Biochemist: What surface of the target does the binder cover?

Structural biologist: A largely helical patch on an antibiotic biosynthesis monooxygenase from Sulfobacillus, where hydrophobic side chains lie among polar and charged ones. The binder is a nanobody. All structures and shifts in binding here are computed, and none is verified by experiment.

Biochemist: The target sequence is: MVVLTAHYVTRPEDTDAILTDLATMTELVRMHEPGCAEYRVLRRVDQPHELLLYEAYQDQAALEAHSATAYFQEIVLGRIVPRLISRERTLWTVAGDPV

The starting nanobody, numbered sequentially rather than by an antibody scheme, is: QVQLQESGGGLVQAGGSLRLSCAVSGITSSDYHVYWYRQAPGKQRELVAIILSSGGAFYADSAKGRFTISRDNTKNTVYLQMDNLKPEDTAVYYCNARYAAQKYWGQGTQVTVSS

A model of the two together, with the target as the first chain:
Amino acid sequence: MVVLTAHYVTRPEDTDAILTDLATMTELVRMHEPGCAEYRVLRRVDQPHELLLYEAYQDQAALEAHSATAYFQEIVLGRIVPRLISRERTLWTVAGDPV
Amino acid sequence: QVQLQESGGGLVQAGGSLRLSCAVSGITSSDYHVYWYRQAPGKQRELVAIILSSGGAFYADSAKGRFTISRDNTKNTVYLQMDNLKPEDTAVYYCNARYAAQKYWGQGTQVTVSS
């Protein structure tokens, strides 16, 4: 299991449009990516222009397949990322899982 | 204020074609995505196709190769061309627009494919 977190800082005027695009991403991931176990978009309670994406992939190949999709390139890279103030991604493994 | 109106449904024989329309009114921007869903009796509503504001189109596996989603921004209308229709395509088809973090639904149009 490979876990990715993506922290997005948005301008407040862009947050709703970015959330709309992320909802589209969520539907496309569910439709096309059986290797993605979780795809969750979280909104920070006290800073509602900050978003956290929690993404769980079965393995590294599933993560790479996600990044290679046409819709990731169009929606995330083409529409969302250019509007972000910042984007920070971190990879994780599940603590305590067997080797 | 925002309204979606589906049209173009009907009865068709298997192997036939239909073109559905979704007319969008009350949005002052072209920056919205449109979804086509369908719901057969006794089944959950399922996503069929998505068209982004840019015109990028994506399909469920059941629709690939048979259905084509398109948009005409001058008419504020989205189309779903359905070819080689099968009895399992029988459903109410709904368009959905997502704009300014809100969801807008049409009333649906019935598609019935007879054998």

Each trial is compared with the template, the best design up to that point. What consequence does G56V have for binding?

Structural biologist: Binding is predicted to become stronger. In CDR2, Gly56 only grazes the target's Glu74, whereas valine packs against it. The binder's Phe58 also gains contact with that glutamate, while its Leu52 and Ser54 lose theirs, and its Tyr35 adds a hydrogen bond to the backbone of target Thr24. The extra packing probably outweighs the losses. Val56 joins the template.

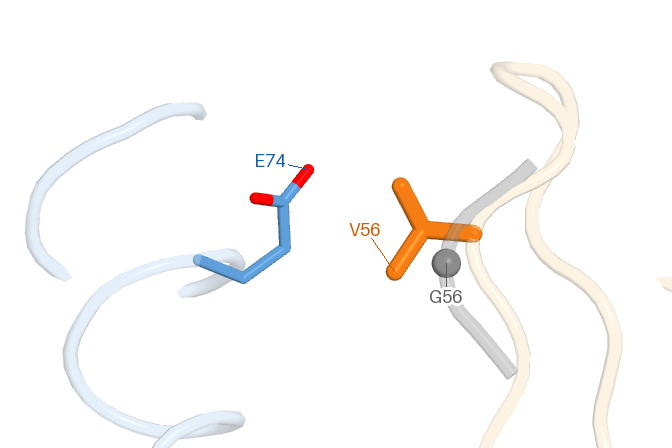
G56V beside target Glu74, with the old side chain in gray, the new one in orange and target residues in blue. In every panel, a dashed line is a polar contact in that particular model; the discussion ignores those that don't recur across predictions.

Biochemist: Should L52T be avoided?

Structural biologist: Yes, predicted binding drops sharply. Leu52 in CDR2 rests against the target's Ile75, and with threonine no reliable binding pose emerges. A shorter, more polar side chain presumably serves that hydrophobic spot poorly.

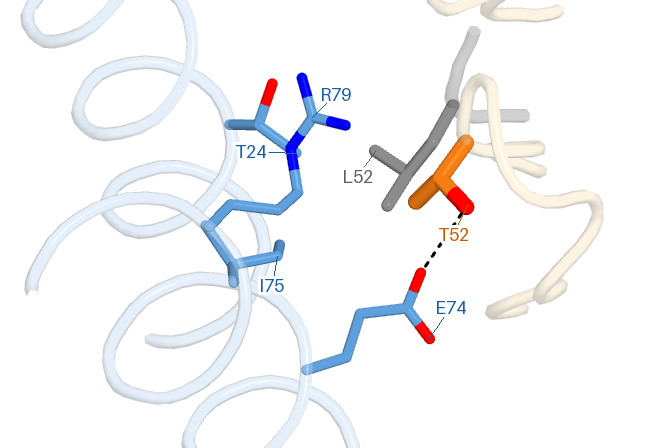
L52T with target Thr24, Glu74, Ile75 and Arg79.

Biochemist: Does A101G improve complementarity at the interface?

Structural biologist: No, modelled binding worsens. Ala101 in CDR3 packs against the target's Asp16 and makes a backbone hydrogen bond to its Thr20. Glycine keeps the bond but loses the packing, and may loosen the loop. Elsewhere, binder Tyr37 gains a hydrogen bond to target Glu27, and binder Phe58 leaves target Glu74.

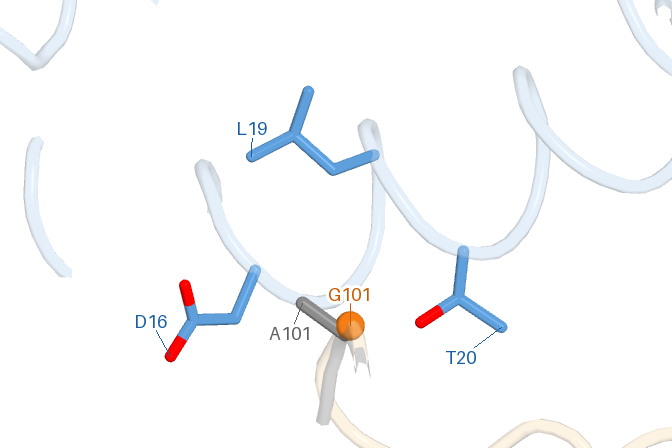
A101G with target Asp16, Leu19 and Thr20.

Biochemist: Quick sanity check on L52F: gain, loss, or wash?

Structural biologist: A large predicted loss. Leucine's contact with target Ile75 again gives way to an uncertain pose. Since threonine and phenylalanine both fare badly, I infer that the site needs leucine's size and shape as well as its hydrophobicity.

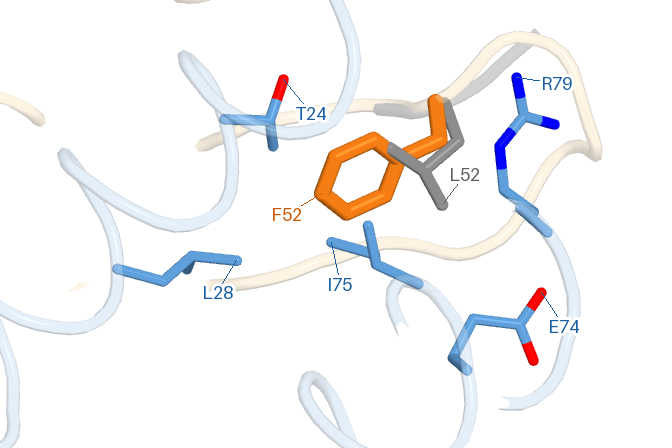
L52F laid onto the earlier design's pose, with target Thr24, Leu28, Glu74, Ile75 and Arg79.

Biochemist: Would S53Q make the binder better?

Structural biologist: Probably not; it looks far worse in the prediction. Ser53 in CDR2 only brushes the target's Arg79, and so does glutamine. The contacts don't explain the drop.

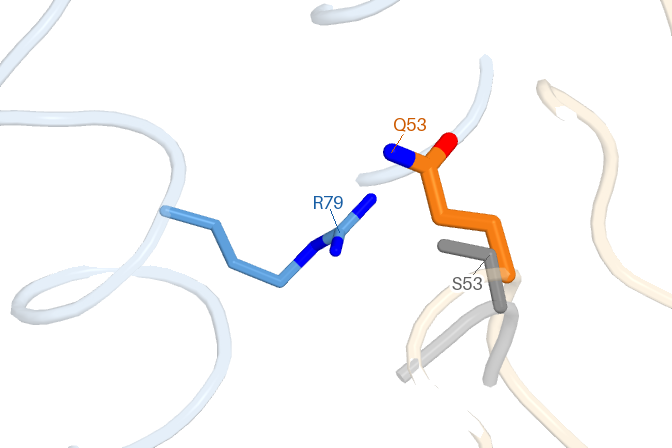
S53Q beside target Arg79.

Biochemist: How does Q102E compare with the template in affinity?

Structural biologist: It is predicted to fall far short. Neither residue at this CDR3 position keeps steady contact with the target. The binder's Arg98 gains a salt bridge to target Glu27, while its Leu47 stops packing there. Added negative charge may be unwelcome near a patch with several acidic residues, but the contacts give no clear cause.

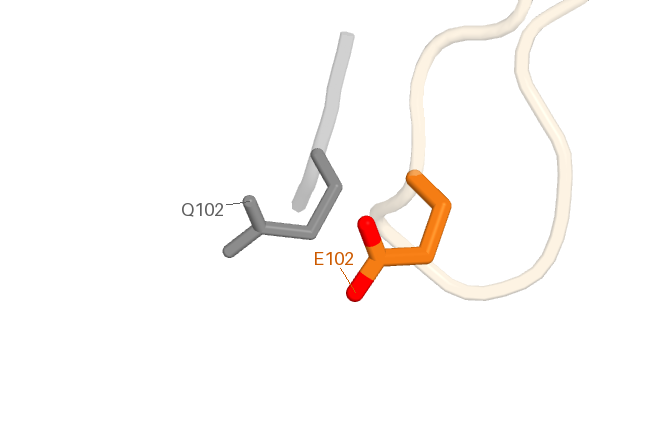
Q102E, with no target residue close enough to be drawn.

Biochemist: What does H33W do to binding?

Structural biologist: It is expected to become much weaker. His33 in CDR1 hydrogen-bonds to the target's Asp21, and the tryptophan variant has no dependable pose. The larger ring probably cannot fit while preserving that bond.

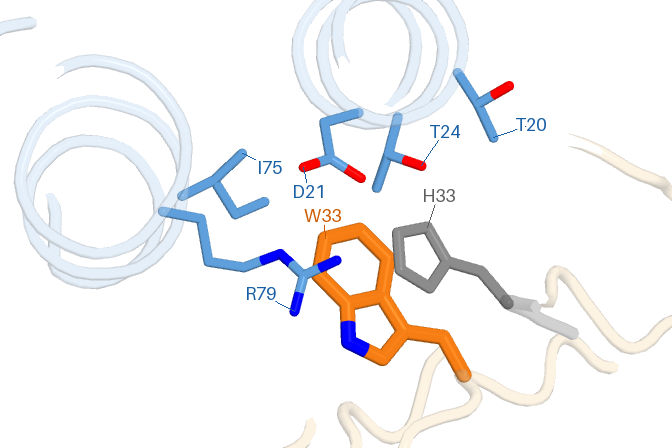
H33W with target Thr20, Asp21, Thr24, Ile75 and Arg79.

Biochemist: Is D31M a change to avoid?

Structural biologist: No, it boosts predicted binding. Asp31 in CDR1 forms a salt bridge with the target's Arg79, while methionine only skims the target's Thr20. However, the binder's His33, Leu52 and Arg98 gain packing on target Thr20, Thr24 and Glu27, respectively, although its Ala101 loses hold of target Asp16 and Thr20. An exposed salt bridge can be worth little, and giving it up may let the binder settle more closely along the helix. The change is carried forward.

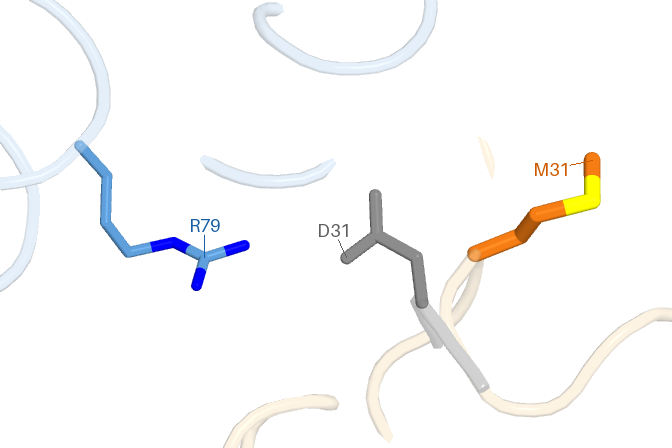
D31M with target Arg79.

Biochemist: Does Y35V give a better fit to the target?

Structural biologist: No, computed binding worsens greatly. Tyr35 in CDR1 hydrogen-bonds to target Thr24, including its backbone, and packs against both Thr24 and Glu27. Valine makes no lasting contact. The binder's Ile50, Val56 and Tyr99 also lose packing on target Leu28, Glu74 and Asp16, respectively, suggesting that Tyr35 steadies the whole interface.

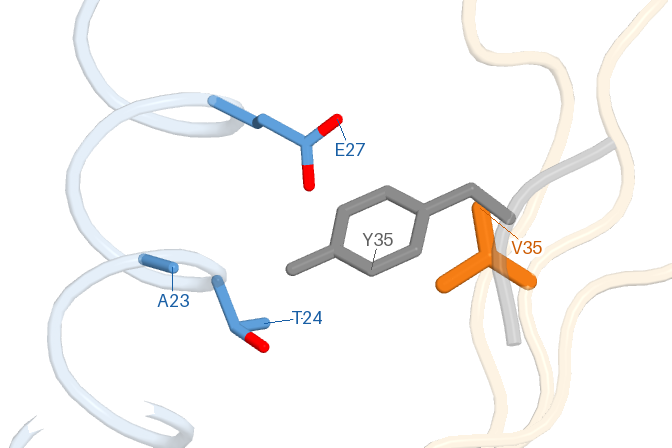
Y35V with target Ala23, Thr24 and Glu27.

Biochemist: And A101V: gain, loss, or wash?

Structural biologist: A predicted gain. In the current template Ala101 has no steady target contact, while valine just reaches the target's Leu19. That light touch is an incomplete explanation, but together with the glycine result it suggests that some hydrophobic bulk helps here. Val101 enters the template.

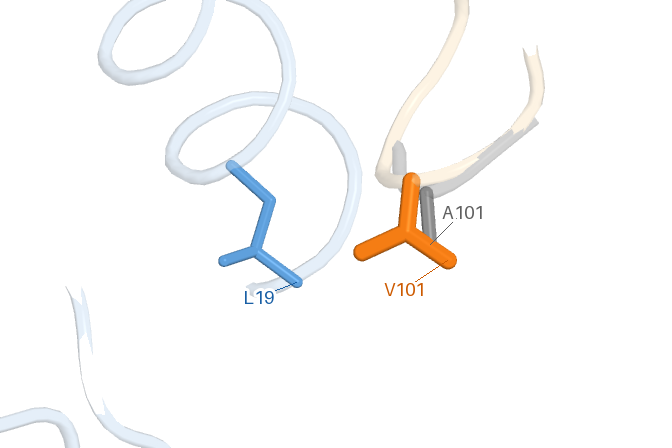
A101V beside target Leu19.

Biochemist: Would Y99G improve the binder?

Structural biologist: Probably not; the model has it binding less well. Tyr99 in CDR3 lies against the target's Asp16, whereas glycine merely grazes the target's Thr20. Lost packing and a more flexible loop could both contribute.

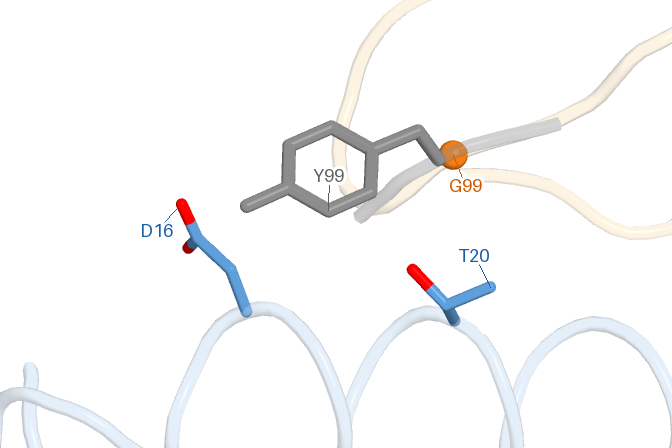
Y99G with target Asp16 and Thr20.

Biochemist: How does the affinity of H33Y compare with the template's?

Structural biologist: It falls well below it in the prediction. His33 now packs on target Thr20 as well as bonding to target Asp21, and tyrosine leaves the pose unresolved. As with tryptophan, the likely problem is a larger ring where compact histidine fits.

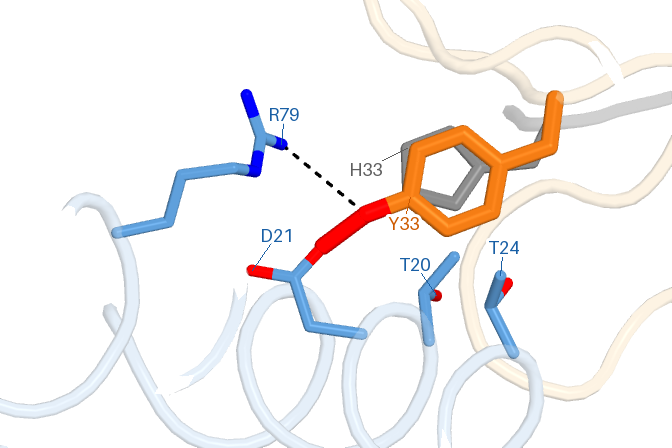
H33Y with target Thr20, Asp21, Thr24 and Arg79.

Biochemist: What is the consequence of S53R?

Structural biologist: Predicted binding becomes much weaker. Serine's faint contact with target Arg79 is replaced by a positive charge close to the target's Arg79 and Arg83. Binder Leu52 also comes off target Ile75, though binder Tyr37 gains a hydrogen bond to target Glu27. Repulsion may contribute, but neutral glutamine also fares badly, so side-chain length could be the shared problem.

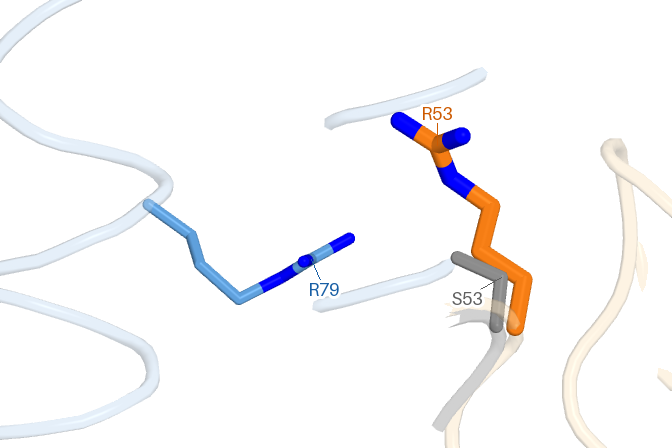
S53R beside target Arg79.

Biochemist: Should Y99R be avoided?

Structural biologist: Not necessarily; it is predicted to be roughly neutral, so the template keeps tyrosine. Arginine trades the packing on target Asp16 for glancing contacts with Asp16 and Thr20. Given the glycine result, a substantial side chain seems to matter more than an aromatic ring.

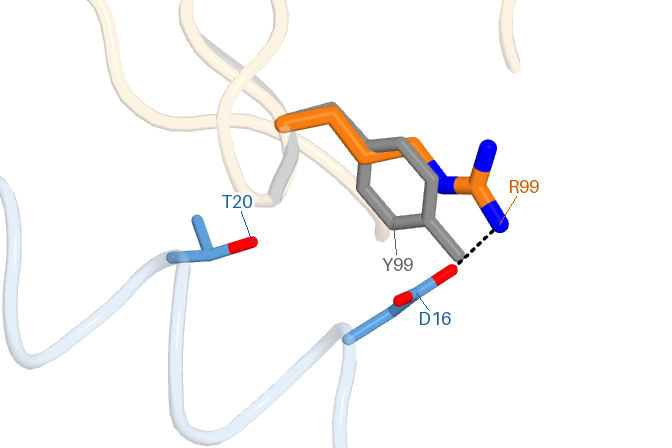
Y99R with target Asp16 and Thr20.

Biochemist: Does A100V improve complementarity?

Structural biologist: No, modelled binding is far worse. Ala100 in CDR3 packs on the target's Asp16 and makes a backbone hydrogen bond to its Thr20. Valine keeps both and adds packing on target Leu19, so the contacts don't account for the loss. A branched side chain might strain the loop here.

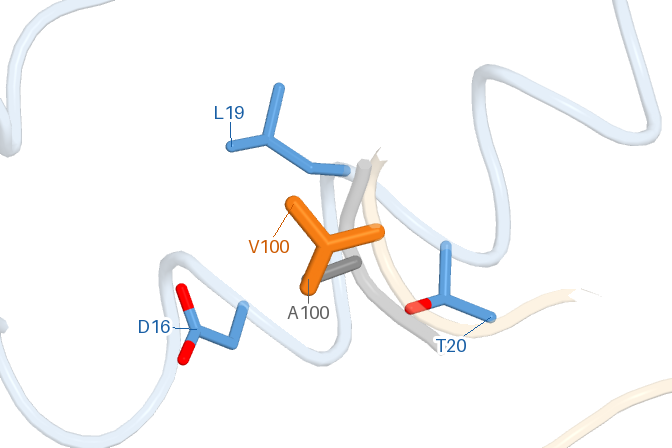
A100V with target Asp16, Leu19 and Thr20.

Biochemist: Is Y35F a gain, a loss, or a wash?

Structural biologist: A predicted loss, though smaller than with valine. Phenylalanine still packs on target Thr24 and Glu27 but lacks the hydroxyl for hydrogen bonding to Thr24. Binder Leu52 also loses contact with that threonine, while binder Tyr37 gains a bond to Glu27. Both the ring and the hydroxyl appear to contribute.

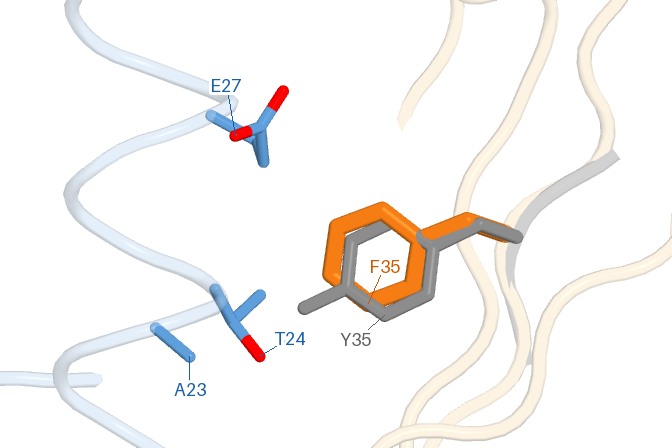
Y35F with target Ala23, Thr24 and Glu27.

Biochemist: Would Y59T make for a better binder?

Structural biologist: Probably not; predicted binding is worse. Tyr59 in CDR2 makes a backbone hydrogen bond to the target's His32, whereas threonine has no stable contact. Binder Leu52 loses target Ile75, and binder Tyr37 gains a bond to target Glu27. Threonine has the same backbone atoms, so the tyrosine side chain probably helps hold them in place.

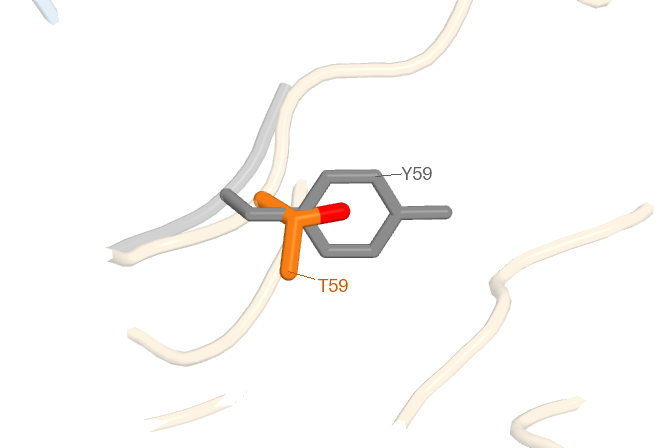
Y59T, with no target residue close enough to be drawn.

Biochemist: Which design comes out best overall?

Structural biologist: The one combining G56V, D31M and A101V. It is predicted to bind far better than the start, and its interface is modelled with confidence. Its sequence is: QVQLQESGGGLVQAGGSLRLSCAVSGITSSMYHVYWYRQAPGKQRELVAIILSSGVAFYADSAKGRFTISRDNTKNTVYLQMDNLKPEDTAVYYCNARYAVQKYWGQGTQVTVSS

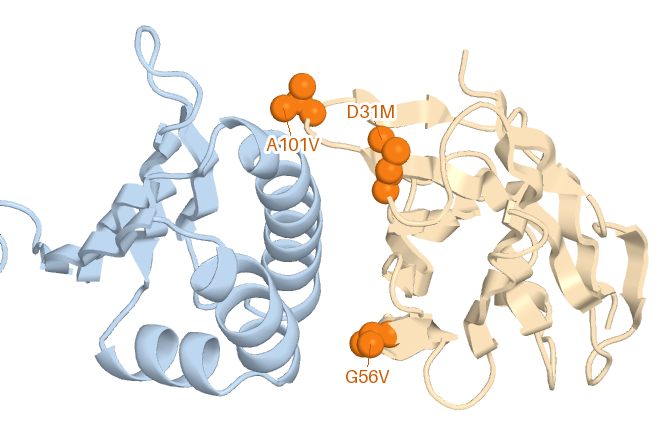
The whole final complex, with the target in pale blue, the binder in pale orange and the side chains that differ from the start as orange spheres.

Biochemist: What does this target want from a binder?

Structural biologist: The predictions favor precise polar contacts alongside hydrophobic packing. The binder's compact His33 bonds to target Asp21, and its Tyr35 uses both ring and hydroxyl on target Thr24. In CDR2, Leu52 fits against target Thr24 and Ile75, Val56 covers target Glu74, and Tyr59 offers its backbone to target His32. The binder's Ile50 and Phe58 pack on target Leu28, its Leu47 and Ala60 meet target Met31, and its Arg98 pairs with target Glu27, though no trial changes those five positions.

Near target Asp16, Leu19 and Thr20, the predictions favor a long side chain at binder position 99, alanine at 100 and valine at 101. They also prefer methionine to the salt-bridging aspartate at binder position 31. They disfavor larger rings at 33, threonine or phenylalanine at 52, long side chains at 53, glycine at 99 or 101, glutamate at 102, and the tested replacements for Tyr35 and Tyr59.